Engineer: The target is a receiver box response regulator from Natrialbaceae: MQVLVAEDDEHINEMLVYRLETAGYDVISFQNGDECWEYLKDTDEPPDALLLDVMMPGMDGFDVLRRLREYDFDPEPAVIIVSGRGLEQDVLTGFDLGVDDYVTKPFSPSEVVARLRRILQ

The starting nanobody, numbered sequentially along its chain, is: EVQLLESGGGEVQPGGSLRLSCAASGFTFSDYWMSWYRQAPGKQREWVSVITAFGIAFYAESVKGRFTISRDNAKNTLYLQMSSLRAEDTAVYYCAKLERRGGETIIYWGQGTLVTVKP

The two are predicted to dock like this:
């Protein structure tokens, strides 16, 4: 199974990639939303899931999600939003866009893997 | 048919506590996000809190730290524990089931339960 990670913090990004690969996933990663979206619209094989940080330079995580759902992949990738403090007012926006789950910062990598496994079962 | 039945409303003094319950039936409760909304007299219905299918809770800023949403999937029941109640919390509280259908969000509402915080 393939997971896409979009996270602008290099250390968090590398840690997530390492932990997801150790859990047996194929991982593709980006540090900004524009590059993430360019990959998604050009790929022949969309990922099974996306782990999207909201706060990214350029296109933010909700912008990527909105475009992803408008693009109408079949099957649609599952989406987990990684949210920082103060994003509670946006949670229903995420629901409207088809978010499968949230992970709030600070988080443990084990929590991310566990949630991803439950969504992809 | 989706049925949502709220209970636990009543009158309370400022600073008091109440626990609201919502008995749900007619759908697989554990599959859906559940939410509380409220409507004060003369105002629009406003979001209070939501809990995802996987148990992650979010709150409106006005209630954060005072209210706790929870779910018991074995009992098909949604809860709202309210503490440190204030006069501005006086409202009819609605249980809601959130559903996405073909790119649209559908909200199924309960009948509501009245919470009155005495002046």
């Amino acid at each position: 199974m393939q997971v896409l990670v979009a996270e602008d913090d290099e250390h968090i990004n590398e840690m997530l990639v390492y932990r997801l690969e150790t859990a047996g996933y194929d991982v593709i990663s980006f540090q900004n939303g524009d590059e993430c979206w360019e990959y998604l619209k050009d790929t022949d094989e969309p990922p099974d899931a996306l782990l999207l940080d909201v706060m990214m330079p350029g296109m933010d995580g909700f912008d990527v999600l909105r475009r992803l759902r408008e693009y109408d992949f079949d099957p649609e990738p599952a989406v987990i939003i990684v949210s920082g403090r103060g994003l509670e007012q946006d949670v229903l926006t995420g629901f409207d866009l088809g978010v499968d789950d949230y992970v709030t910062k600070p988080f443990s990598p084990s929590e991310v893997v566990a949630r991803l496994r439950r969504i992809l079962q | 048919e989706v049925q949502l039945l709220e209970s636990g409303g009543g009158e309370v003094q400022p600073g008091g506590s109440l626990r609201l319950s919502c008995a749900a039936s007619g759908f697989t409760f554990s599959d859906y996000w559940m939410s509380w909304y409220r409507q004060a007299p003369g105002k629009q219905r406003e979001w209070v809190s939501v809990i995802t299918a996987f148990g992650i809770a979010f709150y409106a800023e006005s209630v954060k730290g005072r209210f706790t949403i929870s779910r018991d999937n074995a009992k098909n029941t949604l809860y709202l524990q309210m503490s440190s109640l204030r006069a501005e919390d006086t409202a009819v509280y609605y249980c809601a089931k959130l559903e996405r259908r073909g790119g649209e969000t559908i909200i199924y509402w309960g009948q509501g339960t009245l919470v009155t915080v005495k002046p």

Analyst: All structures and binding effects here are computed rather than measured, and may be mistaken.

Engineer: Should R100L, in the binder's CDR3, go into the affinity-maturation round?

Analyst: It's optional; predicted binding seems unaffected. Leucine gives up arginine's hydrogen bond to the target's Asp96 backbone but still lies against target Phe95, so that bond looks dispensable. The starting design remains the reference, the best so far, on which each variant is built.

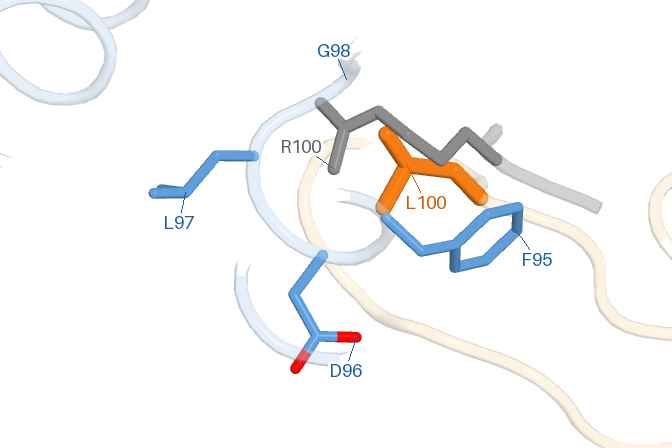
R100L beside target Phe95 and Asp96, with the old side chain gray, the new one orange and target residues blue. These views use one predicted model apiece and draw its polar contacts as dashes; the discussion ignores those that don't recur across predictions.

Engineer: Does the T105R variant, also in CDR3, bind more tightly than the reference?

Analyst: Yes, it is predicted to. Threonine touches target Phe95 and hydrogen-bonds to Asp96. Arginine rests against both, reaches target Leu92 and forms a salt bridge with Asp96. Its length and positive charge probably suit this acid beside a hydrophobic patch. This becomes the reference.

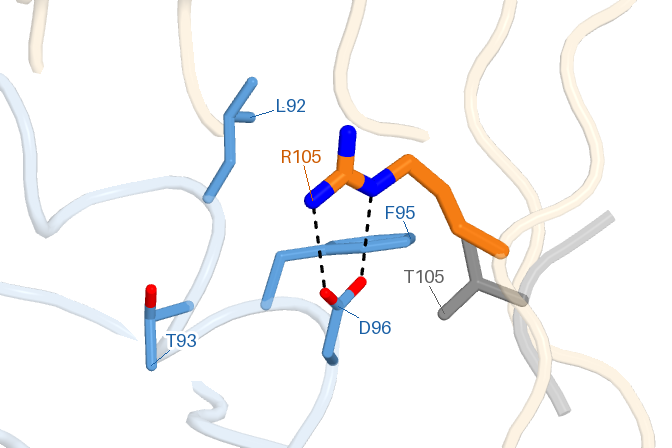
T105R beside target Leu92, Phe95 and Asp96.

Engineer: Does W33I, in CDR1, reduce the binder's hold on the target?

Analyst: Yes, the predicted hold is greatly reduced. Tryptophan sits against target Phe95 and Tyr102, whereas the isoleucine variant cannot be placed reliably. A small branched chain probably cannot replace the broad ring.

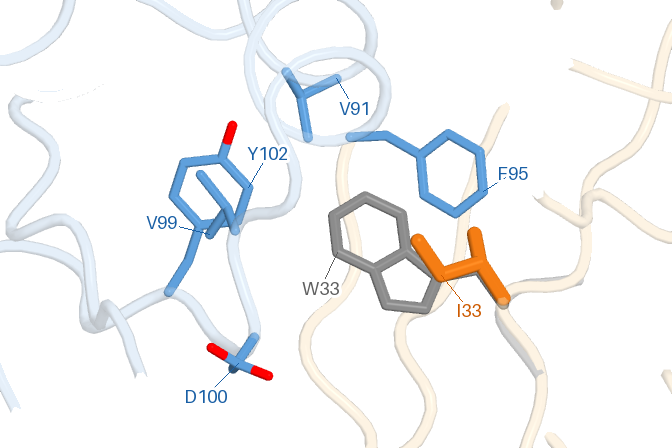
W33I laid onto the reference pose, near target Phe95 and Tyr102.

Engineer: What's the binding outcome of I56Y, in CDR2?

Analyst: A predicted reduction. Isoleucine contacts target Tyr102 and Arg115, while tyrosine meets the target's strand residues Val103 and Thr104 instead. The ring may be too bulky for the original spot.

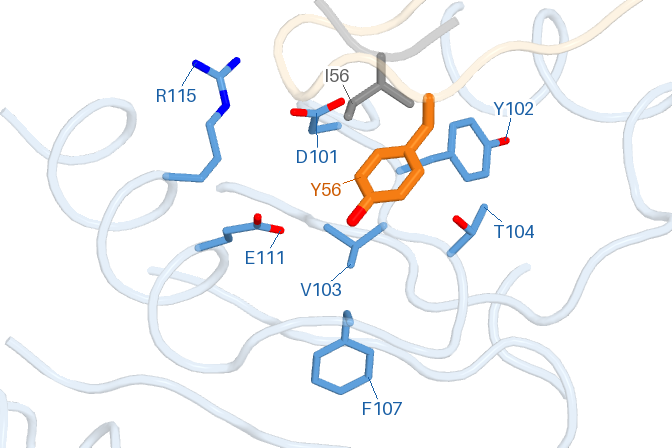
I56Y near target Tyr102, Val103, Thr104 and Arg115.

Engineer: Which better describes the R100Y variant: a stronger binder than the reference, or a weaker one?

Analyst: A much weaker one, as modelled. Arginine here touches target Phe95 and hydrogen-bonds to its backbone. Tyrosine leaves Phe95 and lies along target Asp96, Leu97 and Gly98. Binder Val50, Ile56 and Phe58 also lose contacts, suggesting a disturbed fit.

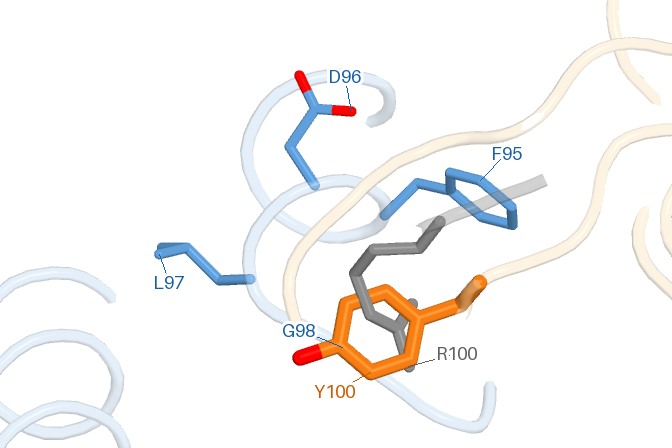
R100Y beside target Phe95, Asp96, Leu97 and Gly98.

Engineer: How's binding affected by F58K, in CDR2?

Analyst: Very negatively, in the prediction. Phenylalanine covers target Glu88, Val91, Tyr102 and Thr104; with lysine, no dependable bound arrangement emerges. Despite the nearby acid, this surface seems to prefer a ring to a positive charge.

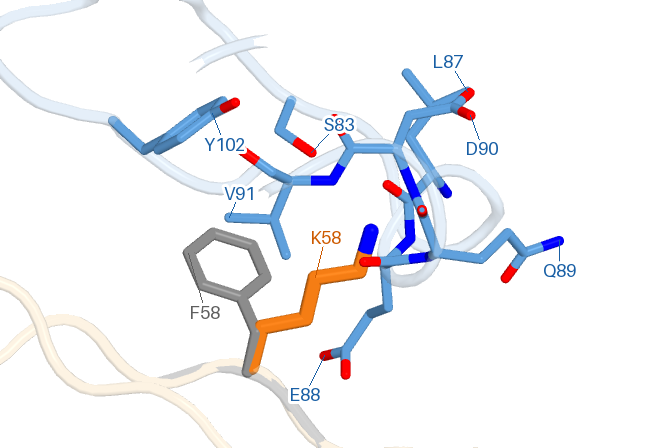
F58K laid onto the reference pose, near target Glu88, Val91 and Tyr102.

Engineer: Should Y59T, next along CDR2, go into the maturation round?

Analyst: It's optional; computed binding seems unchanged. Either side chain only grazes target Glu88, so little appears to be at stake. The reference keeps tyrosine.

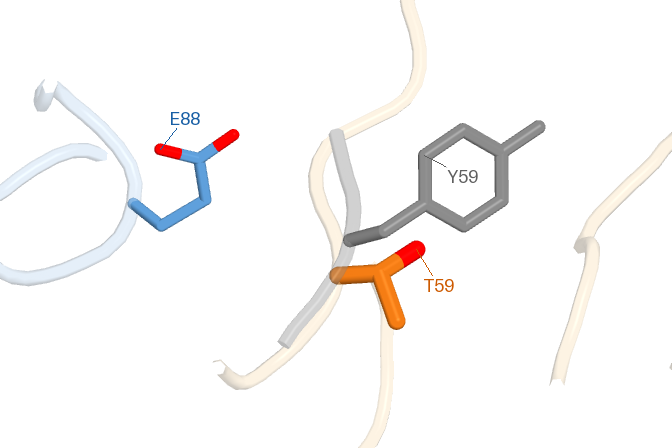
Y59T near target Glu88.

Engineer: Does the L98V variant, in CDR3, bind more tightly than the reference?

Analyst: No, far less tightly, by prediction. Leucine leans on target Phe95, and the valine variant finds no convincing placement. Valine is also hydrophobic, but may be too short to reach the ring.

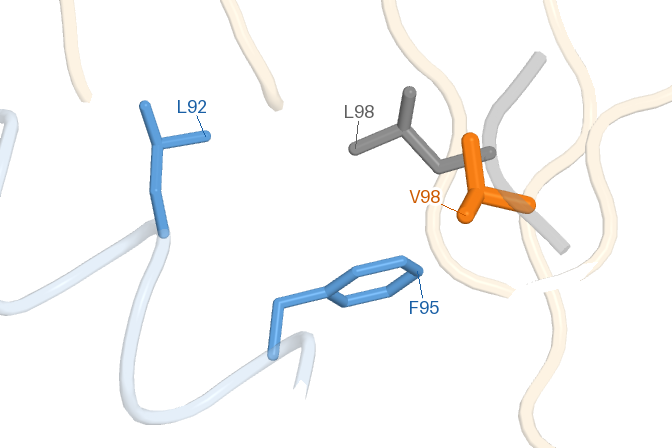
L98V near target Leu92 and Phe95.

Engineer: Does I56S loosen the binder's hold?

Analyst: No, the modelled hold becomes firmer. Isoleucine's packing against target Tyr102 and Arg115 gives way to hydrogen bonds with Asp101, Arg115 and the Tyr102 backbone. A small hydroxyl group seems to suit this polar spot. Binder Phe54 also gains contact with target Arg115, although binder Trp33 and framework Trp47 give up some hydrophobic contacts. This is the new reference.

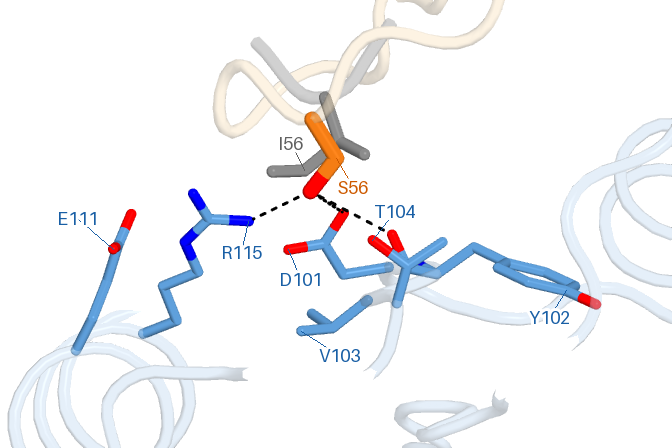
I56S beside target Asp101, Tyr102 and Arg115.

Engineer: What's the binding outcome of S56G?

Analyst: A large predicted reduction. Glycine loses serine's hydrogen bonds and only brushes target Asp101 and Arg115. That suggests serine's benefit depends on its hydroxyl as well as its size.

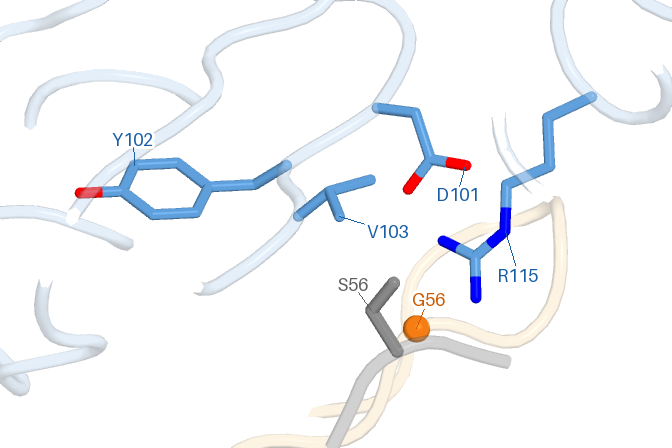
S56G near target Asp101, Tyr102 and Arg115.

Engineer: Is W33N/T52A/F54W/F58Y, spanning CDR1 and CDR2, a stronger binder than the reference or a weaker one?

Analyst: It is predicted to be much weaker. The binder shifts position. Its residue 33 loses target Val91, residue 52 loses its hydrogen bond to target Asp101, and residue 54 loses target Asp101 and Arg115. New hydrogen bonds from binder Asn33 and Tyr58 to the target's backbone apparently don't compensate. No single change can be blamed.

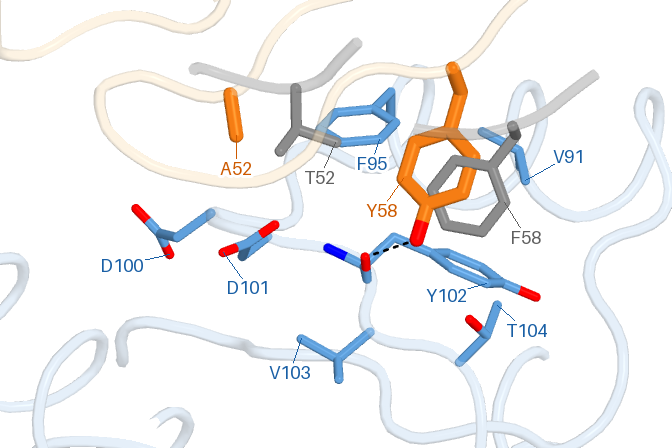
F58Y and T52A near target Val91, Phe95, Asp101 and Tyr102.

Engineer: How's binding affected by L98M?

Analyst: It isn't, really, in the prediction. Methionine preserves leucine's contact with target Phe95 and adds Leu92, while binder Arg105 loses some contact with target Asp96. Either hydrophobic chain seems long enough, and the reference stays.

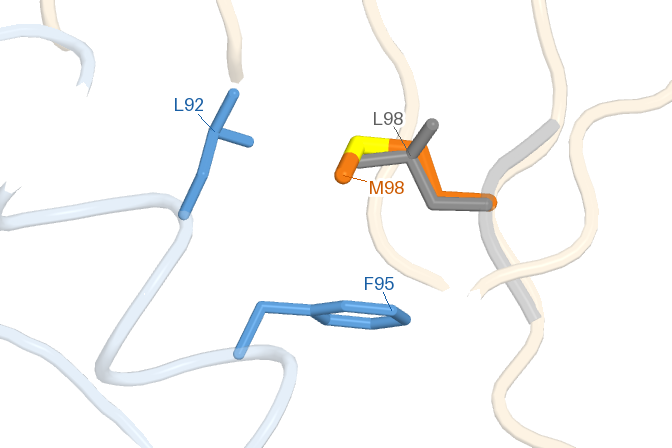
L98M beside target Leu92 and Phe95.

Engineer: Should I107L, in CDR3, go into the maturation round?

Analyst: It's optional; no effect on binding is expected. Neither residue makes lasting contact with the target. The reference is unchanged.

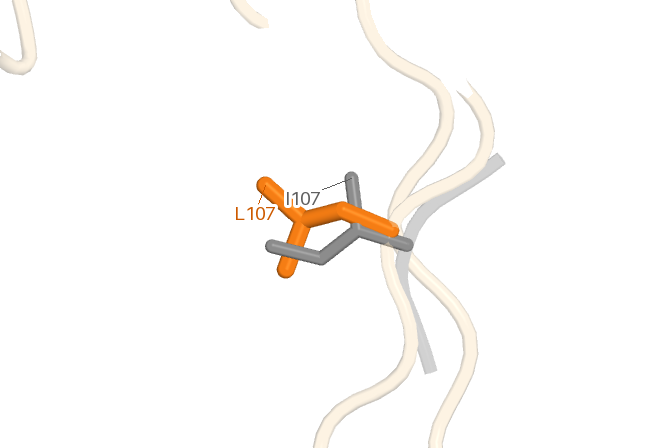
I107L, with no target residue close enough to draw.

Engineer: Does the R105S variant bind more tightly than the reference?

Analyst: No, less tightly, as computed. Serine hydrogen-bonds to target Asp96 but loses the salt bridge and the packing against target Leu92 and Phe95. As with threonine, a short neutral chain seems to offer less than arginine.

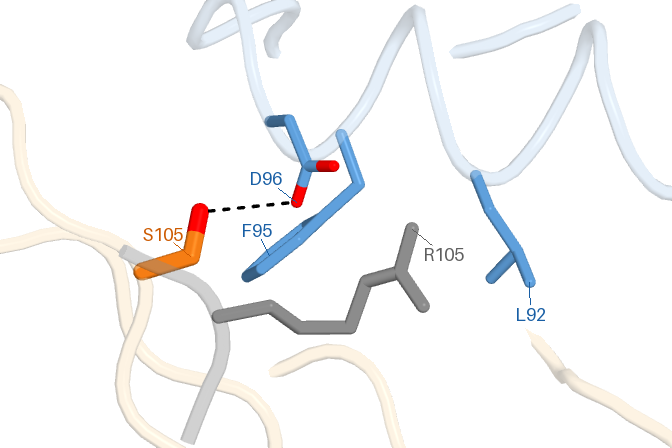
R105S near target Leu92, Phe95 and Asp96.

Engineer: Does L98M/R100L/R101K/I107L, all in CDR3, reduce the binder's hold?

Analyst: No, the predicted hold is firmer. Binder Met98 and Leu100 still touch target Phe95, binder residues 101 and 107 have no stable contact before or after, and binder Trp33 gains target Asp101. Three of these changes are neutral singly and R101K has no variant of its own, so none earns the credit. The contacts don't clearly explain the gain. All four enter the reference.

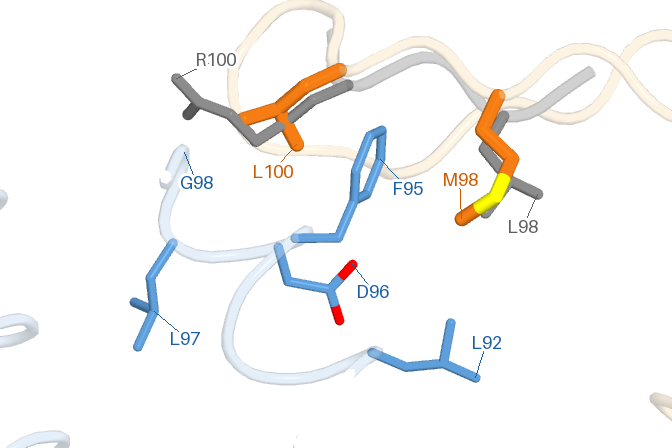
R100L and L98M near target Leu92, Phe95 and Asp96.

Engineer: What's the binding outcome of M98R?

Analyst: A steep computed reduction. Arginine keeps methionine's contact with target Phe95 and adds a hydrogen bond to its backbone. However, binder Leu100 loses its packing, and binder Ser56 loses its bond to the target's Tyr102 backbone. A charge may be hard to accommodate in this hydrophobic cluster.

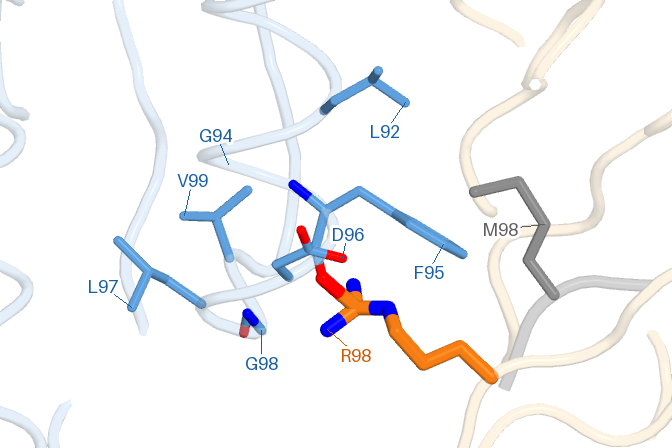
M98R near target Leu92, Phe95 and Asp96.

Engineer: Is the L100Y variant a stronger binder than the reference, or a weaker one?

Analyst: A far weaker one, by prediction. Tyrosine retains leucine's contacts with target Phe95 and Asp96 and even bonds to the Asp96 backbone, so the contacts don't explain the drop. It does echo R100Y.

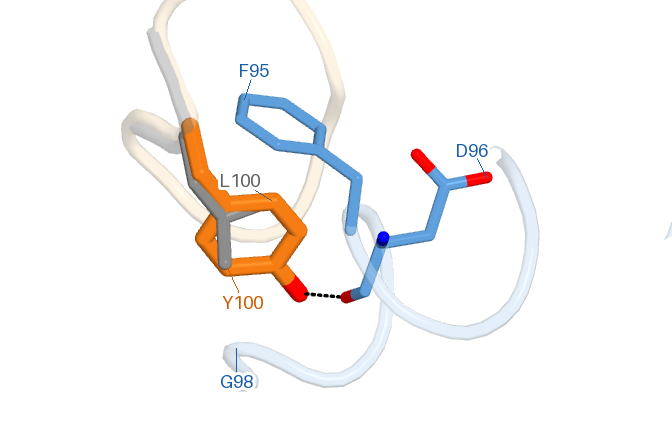
L100Y beside target Phe95, Asp96 and Gly98.

Engineer: How's binding affected by W33L/M98E/L100Q/R105M?

Analyst: Very negatively, as modelled. All four original side chains touch target Phe95, and binder Arg105 also pairs with target Asp96. The variant has no trustworthy bound position. Losing the ring and salt bridge while adding polar groups may dismantle the cluster, but the effects can't be separated.

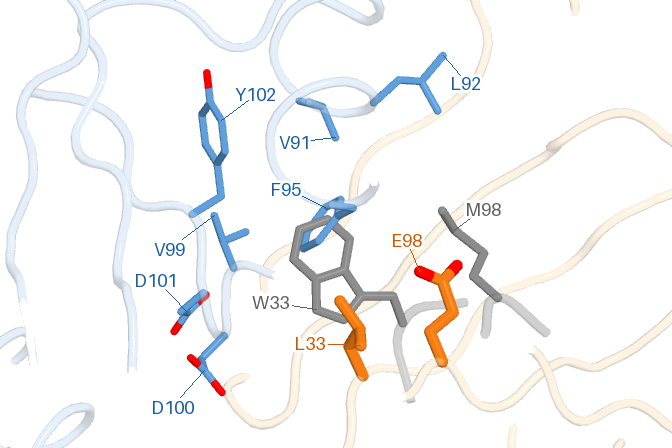
W33L and M98E near target Phe95, Val99 and Asp101.

Engineer: Should W33I, made on the current reference, go into the maturation round?

Analyst: No; it again seems to undermine predicted binding. Tryptophan spans target Phe95, Val99 and Asp101, while isoleucine touches Phe95 and Asp100. The binder moves, its Ser56 loses the bond to the target's backbone, and its Phe58 loses contacts. The large ring probably helps set the binder's orientation.

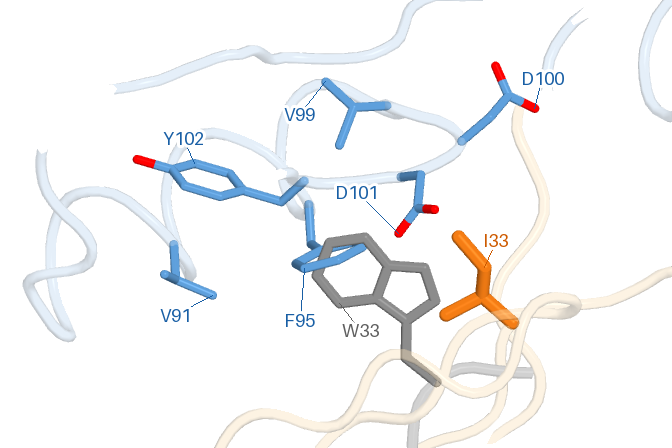
W33I near target Phe95, Val99, Asp100 and Asp101.

Engineer: Which design comes out best overall?

Analyst: The one carrying I56S/L98M/R100L/R101K/T105R/I107L, predicted to bind far better than the start and modelled with a confident interface: EVQLLESGGGEVQPGGSLRLSCAASGFTFSDYWMSWYRQAPGKQREWVSVITAFGSAFYAESVKGRFTISRDNAKNTLYLQMSSLRAEDTAVYYCAKMELKGGERILYWGQGTLVTVKP

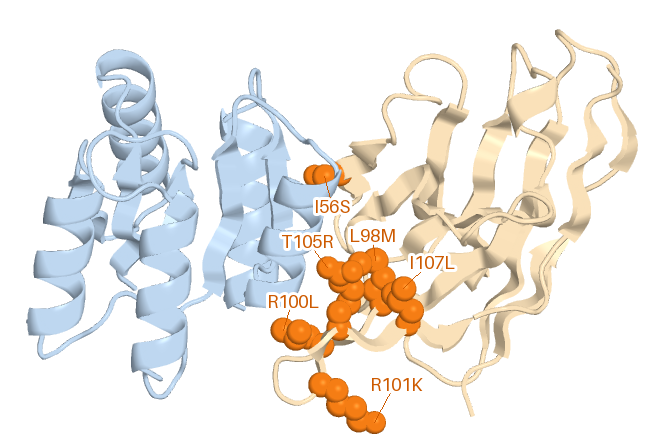
The final complex, with the target pale blue, the binder pale orange and side chains that differ from the start as orange spheres.

Engineer: What does this target want from a binder?

Analyst: The predictions favor surrounding the target's helical Phe95 with binder Trp33, leucine or methionine at 98, and leucine or arginine at 100. Arginine at binder position 105 joins that cluster and pairs with target Asp96.

In CDR2, they favor serine at 56, bonding to target Arg115 and the Tyr102 backbone. Rings flank it in the best design: binder Phe54 against target Asp101, Arg115, Arg118 and Ile119, and binder Phe58 against target Gly86, Val91, Tyr102 and Thr104. Binder Thr52 bonds to target Asp101, though neither it nor Phe54 is varied alone.

Binder positions 59 and 107 tolerate the changes tried. The predictions argue against isoleucine at 33, tyrosine or glycine at 56, lysine at 58, valine or arginine at 98, tyrosine at 100, and short polar side chains at 105.